# Mutating an antibody Fv against a Bosea N-acetyltransferase domain protein

An arginine on a β-strand stood out at the binding site, offering a positive charge at the edge of a largely helical surface. It belonged to the target, an N-acetyltransferase domain-containing protein from an unclassified Bosea, and the binder was an antibody Fv.

Target sequence: MEDIFEAVRVTSQQAQAAYALMAMANPGLSISDWATYLRRYEKETGQERGLIALYDRRRCIHGIFAYEVAQPLSREATLNVSELASVRLPGTVLIDALMRFANTLAGDLNLPAIALELEPSAVWAQDQVAMEQRGFALERVRMRGRTW

Starting Fv: VH: EVQLQQSGPELVQPGASVKISCKTSGYNLRIYGMHWVKQSHGKSLEWIGGIDAFRNKISYKQSFKDKATLTVDKSSSTAYMELNSLTSEDSAVYYCATESFDYWGQGTLVTVSA VL: DILLTQSPAILSVSPGERVSFSCRASQSVTFFLHWFQQRINGSPRLLIEYAFLLESGIPSRFSGSGSGTDFTLTINSVESEDIADYYCQQTAELPFTFGSGTKLEIK

The two are predicted to dock like this:
């Protein structure tokens, strides 16, 4: 079964194309802001982390995710994967490609667990079904508000 | 702390091959890539190629495609570069460097004697 | 391949002087331009990443500017330990390339 999307770690070859998607999702993001952000993920010496791009067969980027290793106090070591930007169209499931990448990476890092933090989307129910079919369960809800 | 320790100097005859090692500590070659750079005496730096063992992707500068072979041994966290069919033009210092070029090995001098 | 042209080939200055190194790319590299220092018998040392970001442990007298095709490395008050060769490098496209270098000499 062929994948519609391929997941790759962001390197210098993907950084420029990734900026285009990040800027669309984050109006006002400058090149210098993006360079500073990229450097943060390049300079990890004590914690494994990085950026993941999901692209289609035409090499257009549909999603940018960050990963990092977490050592929770009361939970097993975990590969955390957080959505930074995506373009999700009805009938497409970016999560399958992301999950394959995350499982390979977690195996290479000898991590027993993966946690996903995804932005709400028009196709969220589709993503939820895909995740549940792969053994994921809702762990927490993050709520954002302004100070009063 | 990231450290890259290269193998020692090589004095070889024309036509021979040499394999340079770059042992890493504090740097996970299962995930991150490695670059190799040539510097002939009194000359600039020249990128040879890079290897990403996670994706098993190797990129070479065209002029080195038939000269250099890059490999990684993930279990020993060691990167290798083999140079074949050596000539006097291959006499240089060779460096390994991390993916973002922020850490470099100490360099390996290769001298091809006529 | 992207050609990086560094000028001048040699800079000779007195201690305490401000000095600037020029690097021009044959095509736009946006901000994927980096600066290295190499002292005699030493390995290259990354000074500036992404045109303007100072590496940890590099003295604040070093700075970088530019984007696209024209880039500058500046030392605002040269010290004797700054005697070295300086190289620019682009990582915008394969093959990665380095400039020919500028040698800094102190009178």
């Amino acid at each position: 079964m062929e994948d519609i999307f391929e997941a790759v770690r962001v390197t210098s070859q993907q950084a420029q194309a990734a900026y285009a998607l990040m800027a669309m999702a984050n109006p006002g993001l400058s090149i210098s802001d993006w360079a500073t952000y990229l450097r943060r993920y390049e300079k990890e010496t004590g914690q494994e982390r990085g950026l993941i791009a999901l692209y289609d067969r035409r090499r257009c980027i549909h999603g940018i995710f960050a990963y990092e290793v977490a050592q929770p106090l009361s939970r097993e070591a975990t590969l955390n994967v957080s959505e930074l930007a995506s373009v999700r169209l009805p009938g497409t499931v970016l999560i399958d490609a992301l999950m394959r990448f995350a499982n390979t990476l977690a195996g290479d890092l000898n991590l027993p667990a993966i946690a996903l933090e995804l932005e709400p989307s028009a196709v969220w129910a589709q993503d939820q079904v895909a995740m549940e079919q792969r053994g994921f369960a809702l762990e927490r809800v993050r709520m954002r508000g302004r100070t009063w | 702390e990231v450290q890259l320790q290269q193998s020692g100097p090589e004095l070889v005859q024309p036509g021979a091959s040499v394999k340079i090692s770059c042992k890493t500590s504090g740097y996970n070659l299962r995930i991150y890539g490695m670059h190799w750079v040539k510097q002939s005496h009194g000359k600039s730096l020249e990128w040879i190629g890079g290897i990403d063992a996670f994706r098993n992707k190797i990129s070479y500068k065209q002029s080195f495609k038939d000269k250099a072979t890059l490999t990684v041994d993930k279990s020993s966290s060691t990167a290798y570069m083999e140079l074949n069919s050596l000539t006097s033009e291959d006499s240089a210092v060779y460096y390994c460097a991390t993916e973002s070029f922020d850490y470099w090995g100490q360099g390996t001098l290769v001298t091809v004697s006529a | 391949d992207i050609l990086l042209t560094q000028s001048p080939a040699i800079l000779s200055v007195s201690p305490g002087e401000r000095v600037s190194f020029s690097c021009r790319a044959s095509q736009s590299v946006t901000f994927f331009l980096h600066w290295f220092q190499q002292r005699i018998n030493g390995s290259p040392r990354l000074l500036i990443e992404y045109a303007f970001l100072l590496e940890s442990g590099i003295p604040s007298r070093f700075s970088g500017s530019g984007s696209g095709t024209d880039f500058t490395l500046t030392i605002n008050s040269v010290e004797s330990e700054d005697i070295a060769d300086y190289y620019c490098q682009q990582t915008a496209e394969l093959p990665f390339t380095f400039g020919s270098g500028t040698k800094l000499e102190i009178k």

All structures were modelled, and every rise or fall in binding was a prediction that no experiment checked. Binder residues carry the prefix VH or VL, while unprefixed residues belong to the target. Numbering runs sequentially along each chain, without an antibody scheme.

## 1. VL Y50->T

In CDR-L2, VL Y50 lay against helix residues A35, L38 and E42 and hydrogen-bonded to E42. With threonine there, the design underperformed the starting Fv in silico. No reliable pose emerged, but threonine was probably too short to replace either the ring's packing or its hydrogen bond.

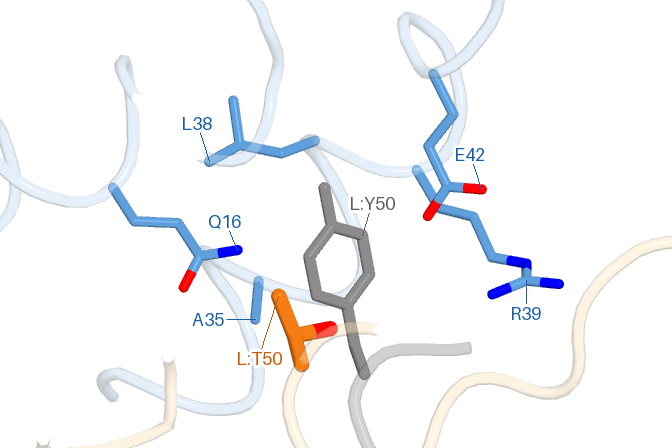
VL Y50->T is shown near Q16, A35, L38, R39 and E42, with the old side chain gray, the new one orange and target residues blue. Only one of the repeated predictions is pictured each time, with dashes for its possible hydrogen bonds; a bond that most other predictions lack is treated as absent in the text.

## 2. VH Y32->W

VH Y32, in CDR-H1, packed against the strand arginine, R9, and hydrogen-bonded to E48 and the R49 backbone. The tryptophan design was inferior by the score. Its placement was uncertain, though a larger ring without the hydroxyl may have fitted this polar spot poorly.

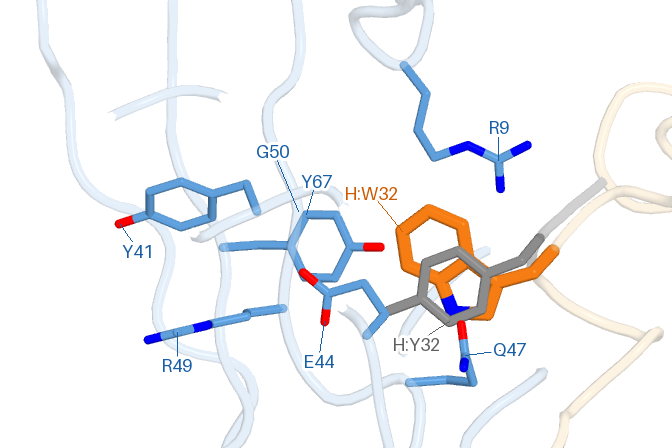
VH Y32->W is shown with R9, Y41, E44, Q47, R49 and Y67.

## 3. VL F52->Y

This mutation added a hydroxyl to a CDR-L2 ring that rested on S32. In silico it underperformed the running best, still the starting Fv. Without a dependable model of the complex, the cause remained unclear.

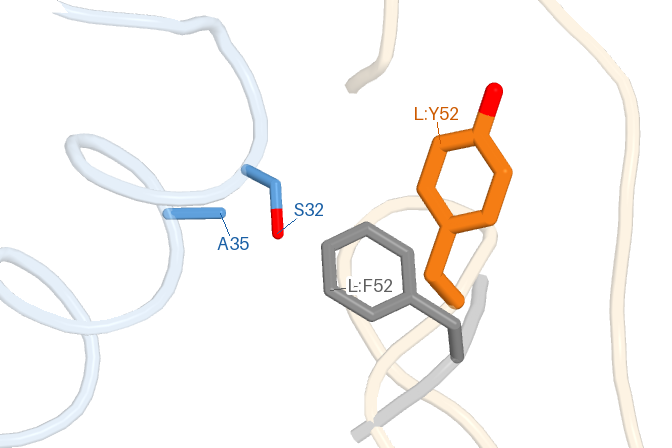
VL F52->Y is shown beside S32 and A35.

## 4. VL F31->Y

VL F31 of CDR-L1 sat against the target's I31 and A35. By the score, tyrosine was inferior. The pose was again unreliable, but this nonpolar patch may have had little room for a longer, polar-tipped side chain.

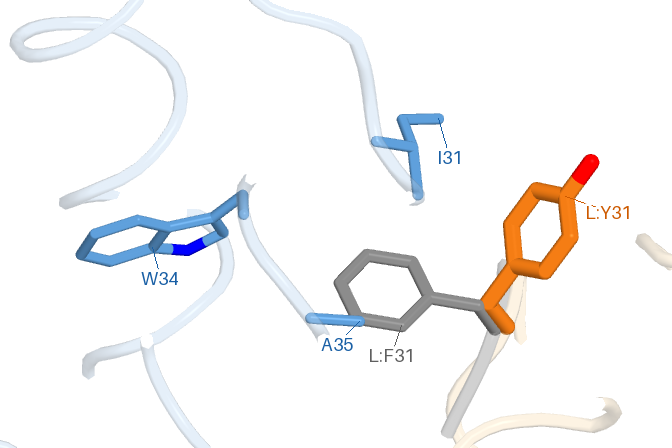
VL F31->Y is laid onto the earlier design's pose, near target I31, W34 and A35.

## 5. VH R55->Q

In CDR-H2, VH R55 formed a salt bridge with E6 and packed against V8. The glutamine design outperformed the starting Fv by a wide margin in silico and became the running best.

VH Q55 gave up the salt bridge, kept the V8 contact and hydrogen-bonded to the R9 backbone. Elsewhere, VH D52 gained a salt bridge with R9, and VL F52 reached A35. A neutral amide suits exposed strand backbone, and removing a positive charge near R9 may also have helped.

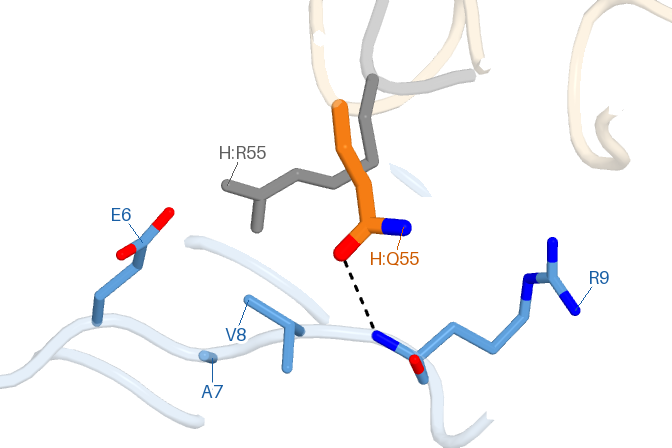
VH R55->Q is shown alongside E6, A7, V8 and R9.

## 6. VH S100->N

In the running best, VH S100 of CDR-H3 only grazed E42 and K43. Asparagine performed about equally in silico and was not kept. It packed against E42, a contact that apparently added little.

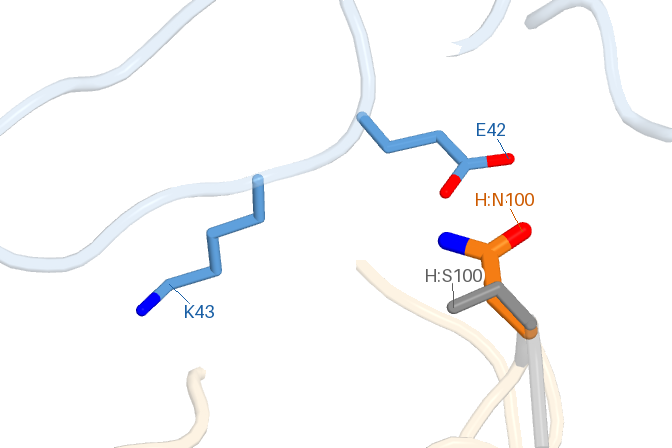
VH S100->N is shown with E42 and K43.

## 7. VL F96->L

VL F96, in CDR-L3, leaned on Q13. The leucine design was comparable by the score, so the running best stood. Leucine hardly reached Q13, suggesting that the ring's contact had mattered little.

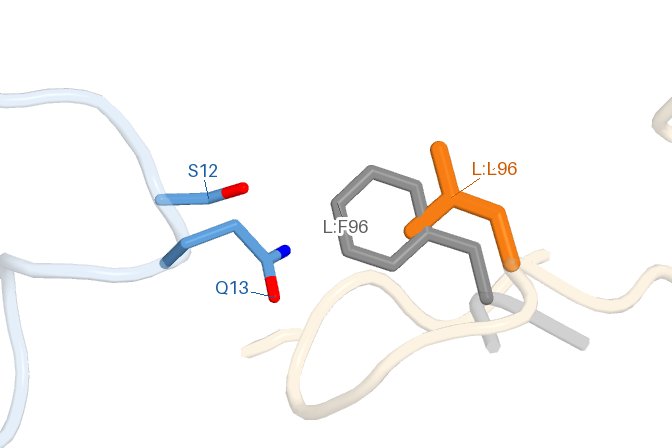
VL F96->L is shown near S12 and Q13.

## 8. VL E55->D

VL E55 of CDR-L2 formed salt bridges with both R39 and K43. Shortening it to aspartate left the score about level, and glutamate stayed. VL D55 paired only with K43, so retaining the charge and one bridge seemed sufficient.

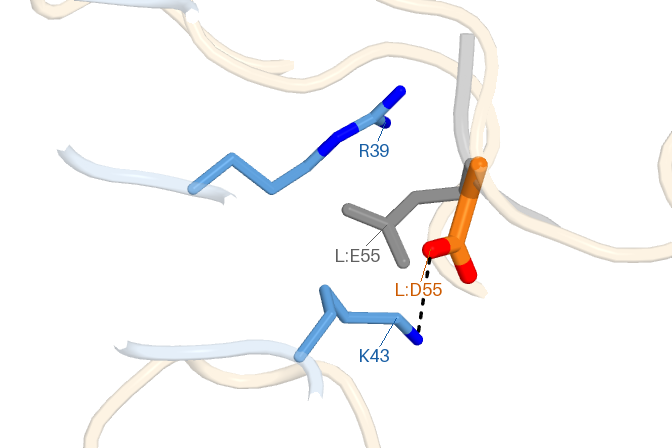
VL E55->D is shown with R39 and K43.

## 9. VH G33->E

VH G33, in CDR-H1, had only marginal contact with R9. Glutamate proved superior by the score, and this design became the running best.

VH E33 also scarcely touched R9, while the VH D52 salt bridge and the VH Q55 backbone hydrogen bond disappeared. The contacts did not explain the gain, although extra negative charge in the vicinity of R9 might have contributed.

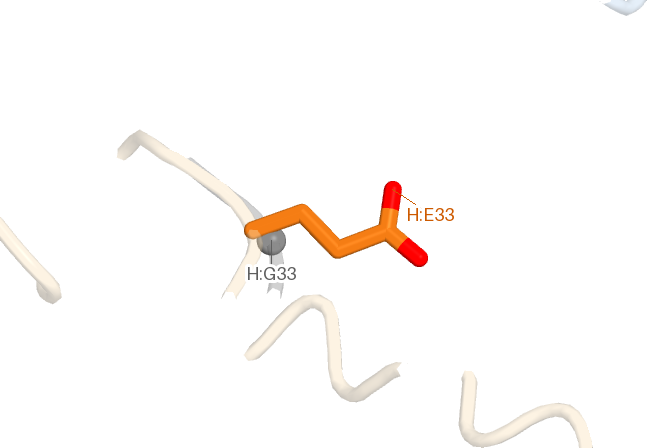
VH G33->E is shown with no target residue close enough to be drawn.

## 10. VL T30->S

VL T30 of CDR-L1 just brushed Q16. In silico, serine was on a par with the running best and was not adopted. It grazed Q16 and target I31, consistent with a peripheral position where one methyl group counted for little.

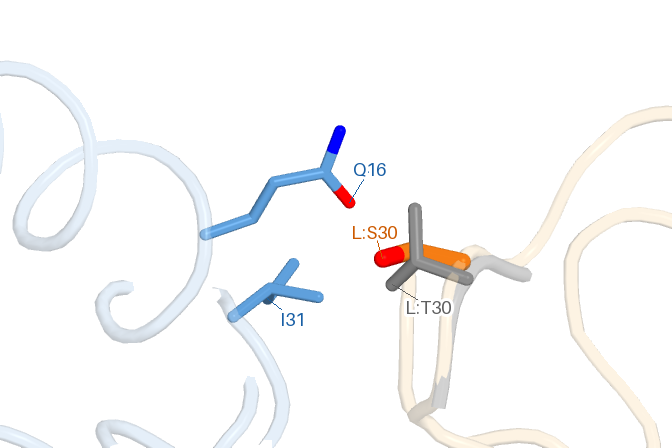
VL T30->S is shown near target Q16 and I31.

## 11. VH R30->A

VH R30, in CDR-H1, packed against the helix residue D108. The alanine design underperformed in silico. It nearly lost touch with D108, and the cost probably came from giving up reach, positive charge near an acid, or both.

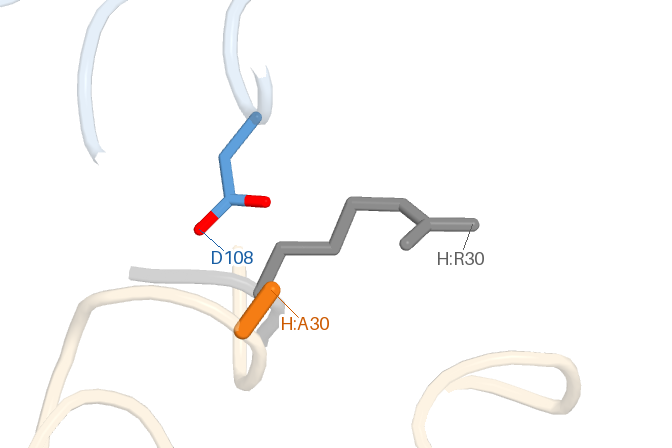
VH R30->A is shown beside D108.

## 12. VH E99->N

From CDR-H3, VH E99 made a salt bridge with R9 and packed against T11. Asparagine left the design inferior by the score.

VH N99 only skimmed R9 and E42. VH Y32 gained hydrogen bonds to E44 and the R49 backbone, and VL E49 packed against R39, but these apparently could not replace the lost charge pair.

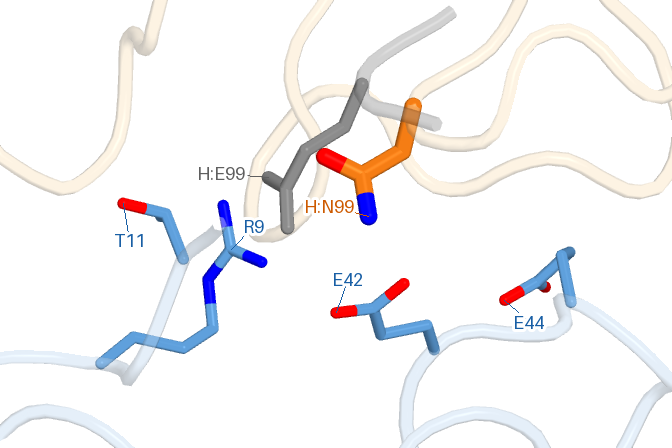
VH E99->N is shown with R9, T11, E42 and E44.

## 13. VL T91->H

VL T91 of CDR-L3 hydrogen-bonded to S12 through its backbone. The histidine design roughly matched the running best in silico and was set aside. It kept that bond and added packing on S12; a backbone interaction plausibly depended little on the side chain.

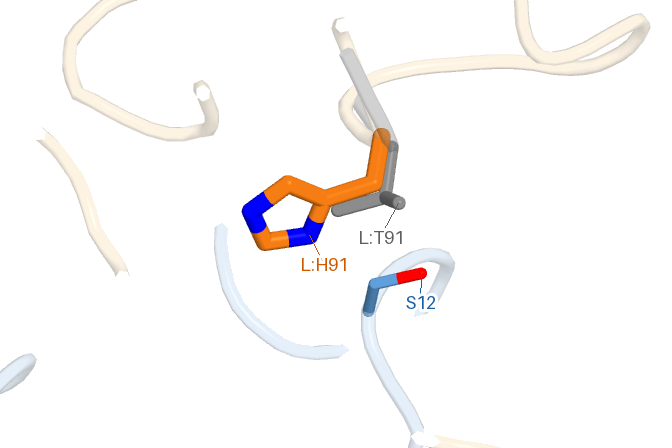
VL T91->H is shown next to S12.

## 14. VH Y27->T

VH Y27, in CDR-H1, lay against E44. By the score, the threonine design was far inferior.

VH T27 hydrogen-bonded to Q47, and neighboring contacts shifted. VH I31 traded L109 for Q47, and VH Y32 lost its packing on R9. A new hydrogen bond from VH Q55 to the A7 backbone and packing of VH S100 on E42 did not compensate. The tyrosine ring may have braced CDR-H1 in a favorable shape.

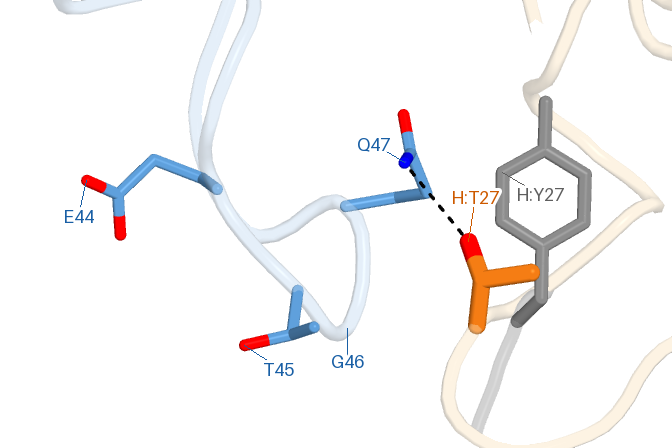
VH Y27->T is shown near E44, T45, G46 and Q47.

## 15. VL F31->V

In the running best, VL F31 packed against target I31. Valine outperformed it in silico and was carried forward.

VL V31 kept that contact, and VH Q55 regained its hydrogen bond to the R9 backbone. Together with design 4, this suggested that a compact nonpolar side chain let the Fv seat better than an aromatic ring did.

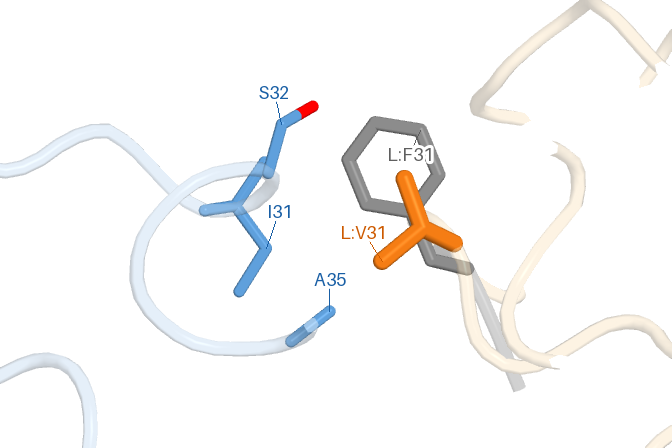
VL F31->V is shown with target I31, S32 and A35.

## The final design

The best design overall was design 15, carrying VH G33->E + VH R55->Q + VL F31->V. It was far superior to the starting Fv by the score, and its predicted interface was moderately confident.

Final Fv: VH: EVQLQQSGPELVQPGASVKISCKTSGYNLRIYEMHWVKQSHGKSLEWIGGIDAFQNKISYKQSFKDKATLTVDKSSSTAYMELNSLTSEDSAVYYCATESFDYWGQGTLVTVSA VL: DILLTQSPAILSVSPGERVSFSCRASQSVTVFLHWFQQRINGSPRLLIEYAFLLESGIPSRFSGSGSGTDFTLTINSVESEDIADYYCQQTAELPFTFGSGTKLEIK

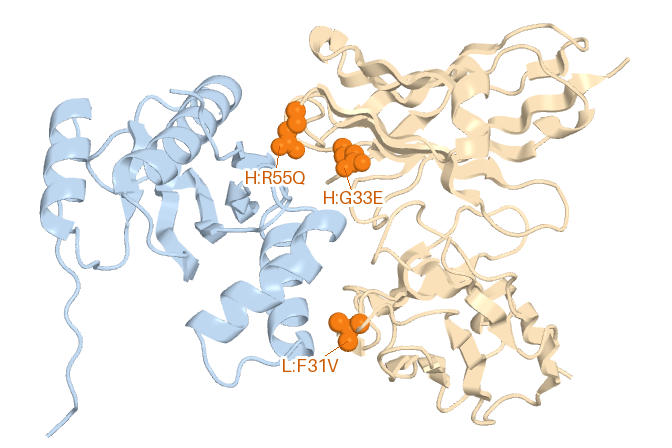
The final complex is shown with the target pale blue, the binder pale orange and the side chains that differ from the start as orange spheres.

## What the target wanted

Around R9, the predictions favored an acid at VH 99 for the salt bridge, tyrosine at VH 32 for packing, and glutamine at VH 55 to meet the strand backbone. Glutamate at VH 33 also helped, for uncertain reasons.

Along the helix from I31 to K43, they favored a small hydrophobe at VL 31, tyrosine at VL 50 and phenylalanine at VL 52. The acids VL E49, VL E55 and VH D102 paired with K43, and VL E55 also with R39. VH F54 and VH I31 covered the patch around L105, while VL F32 touched A15, Q16, I31 and L38, though none of these three was varied.

The tested swaps at VH 100 and VL 30, 55, 91 and 96 made little difference. The predictions argued against trimming VH Y27, VH R30 or VL Y50, neutralizing VH E99, or enlarging the rings at VH 32, VL 31 and VL 52.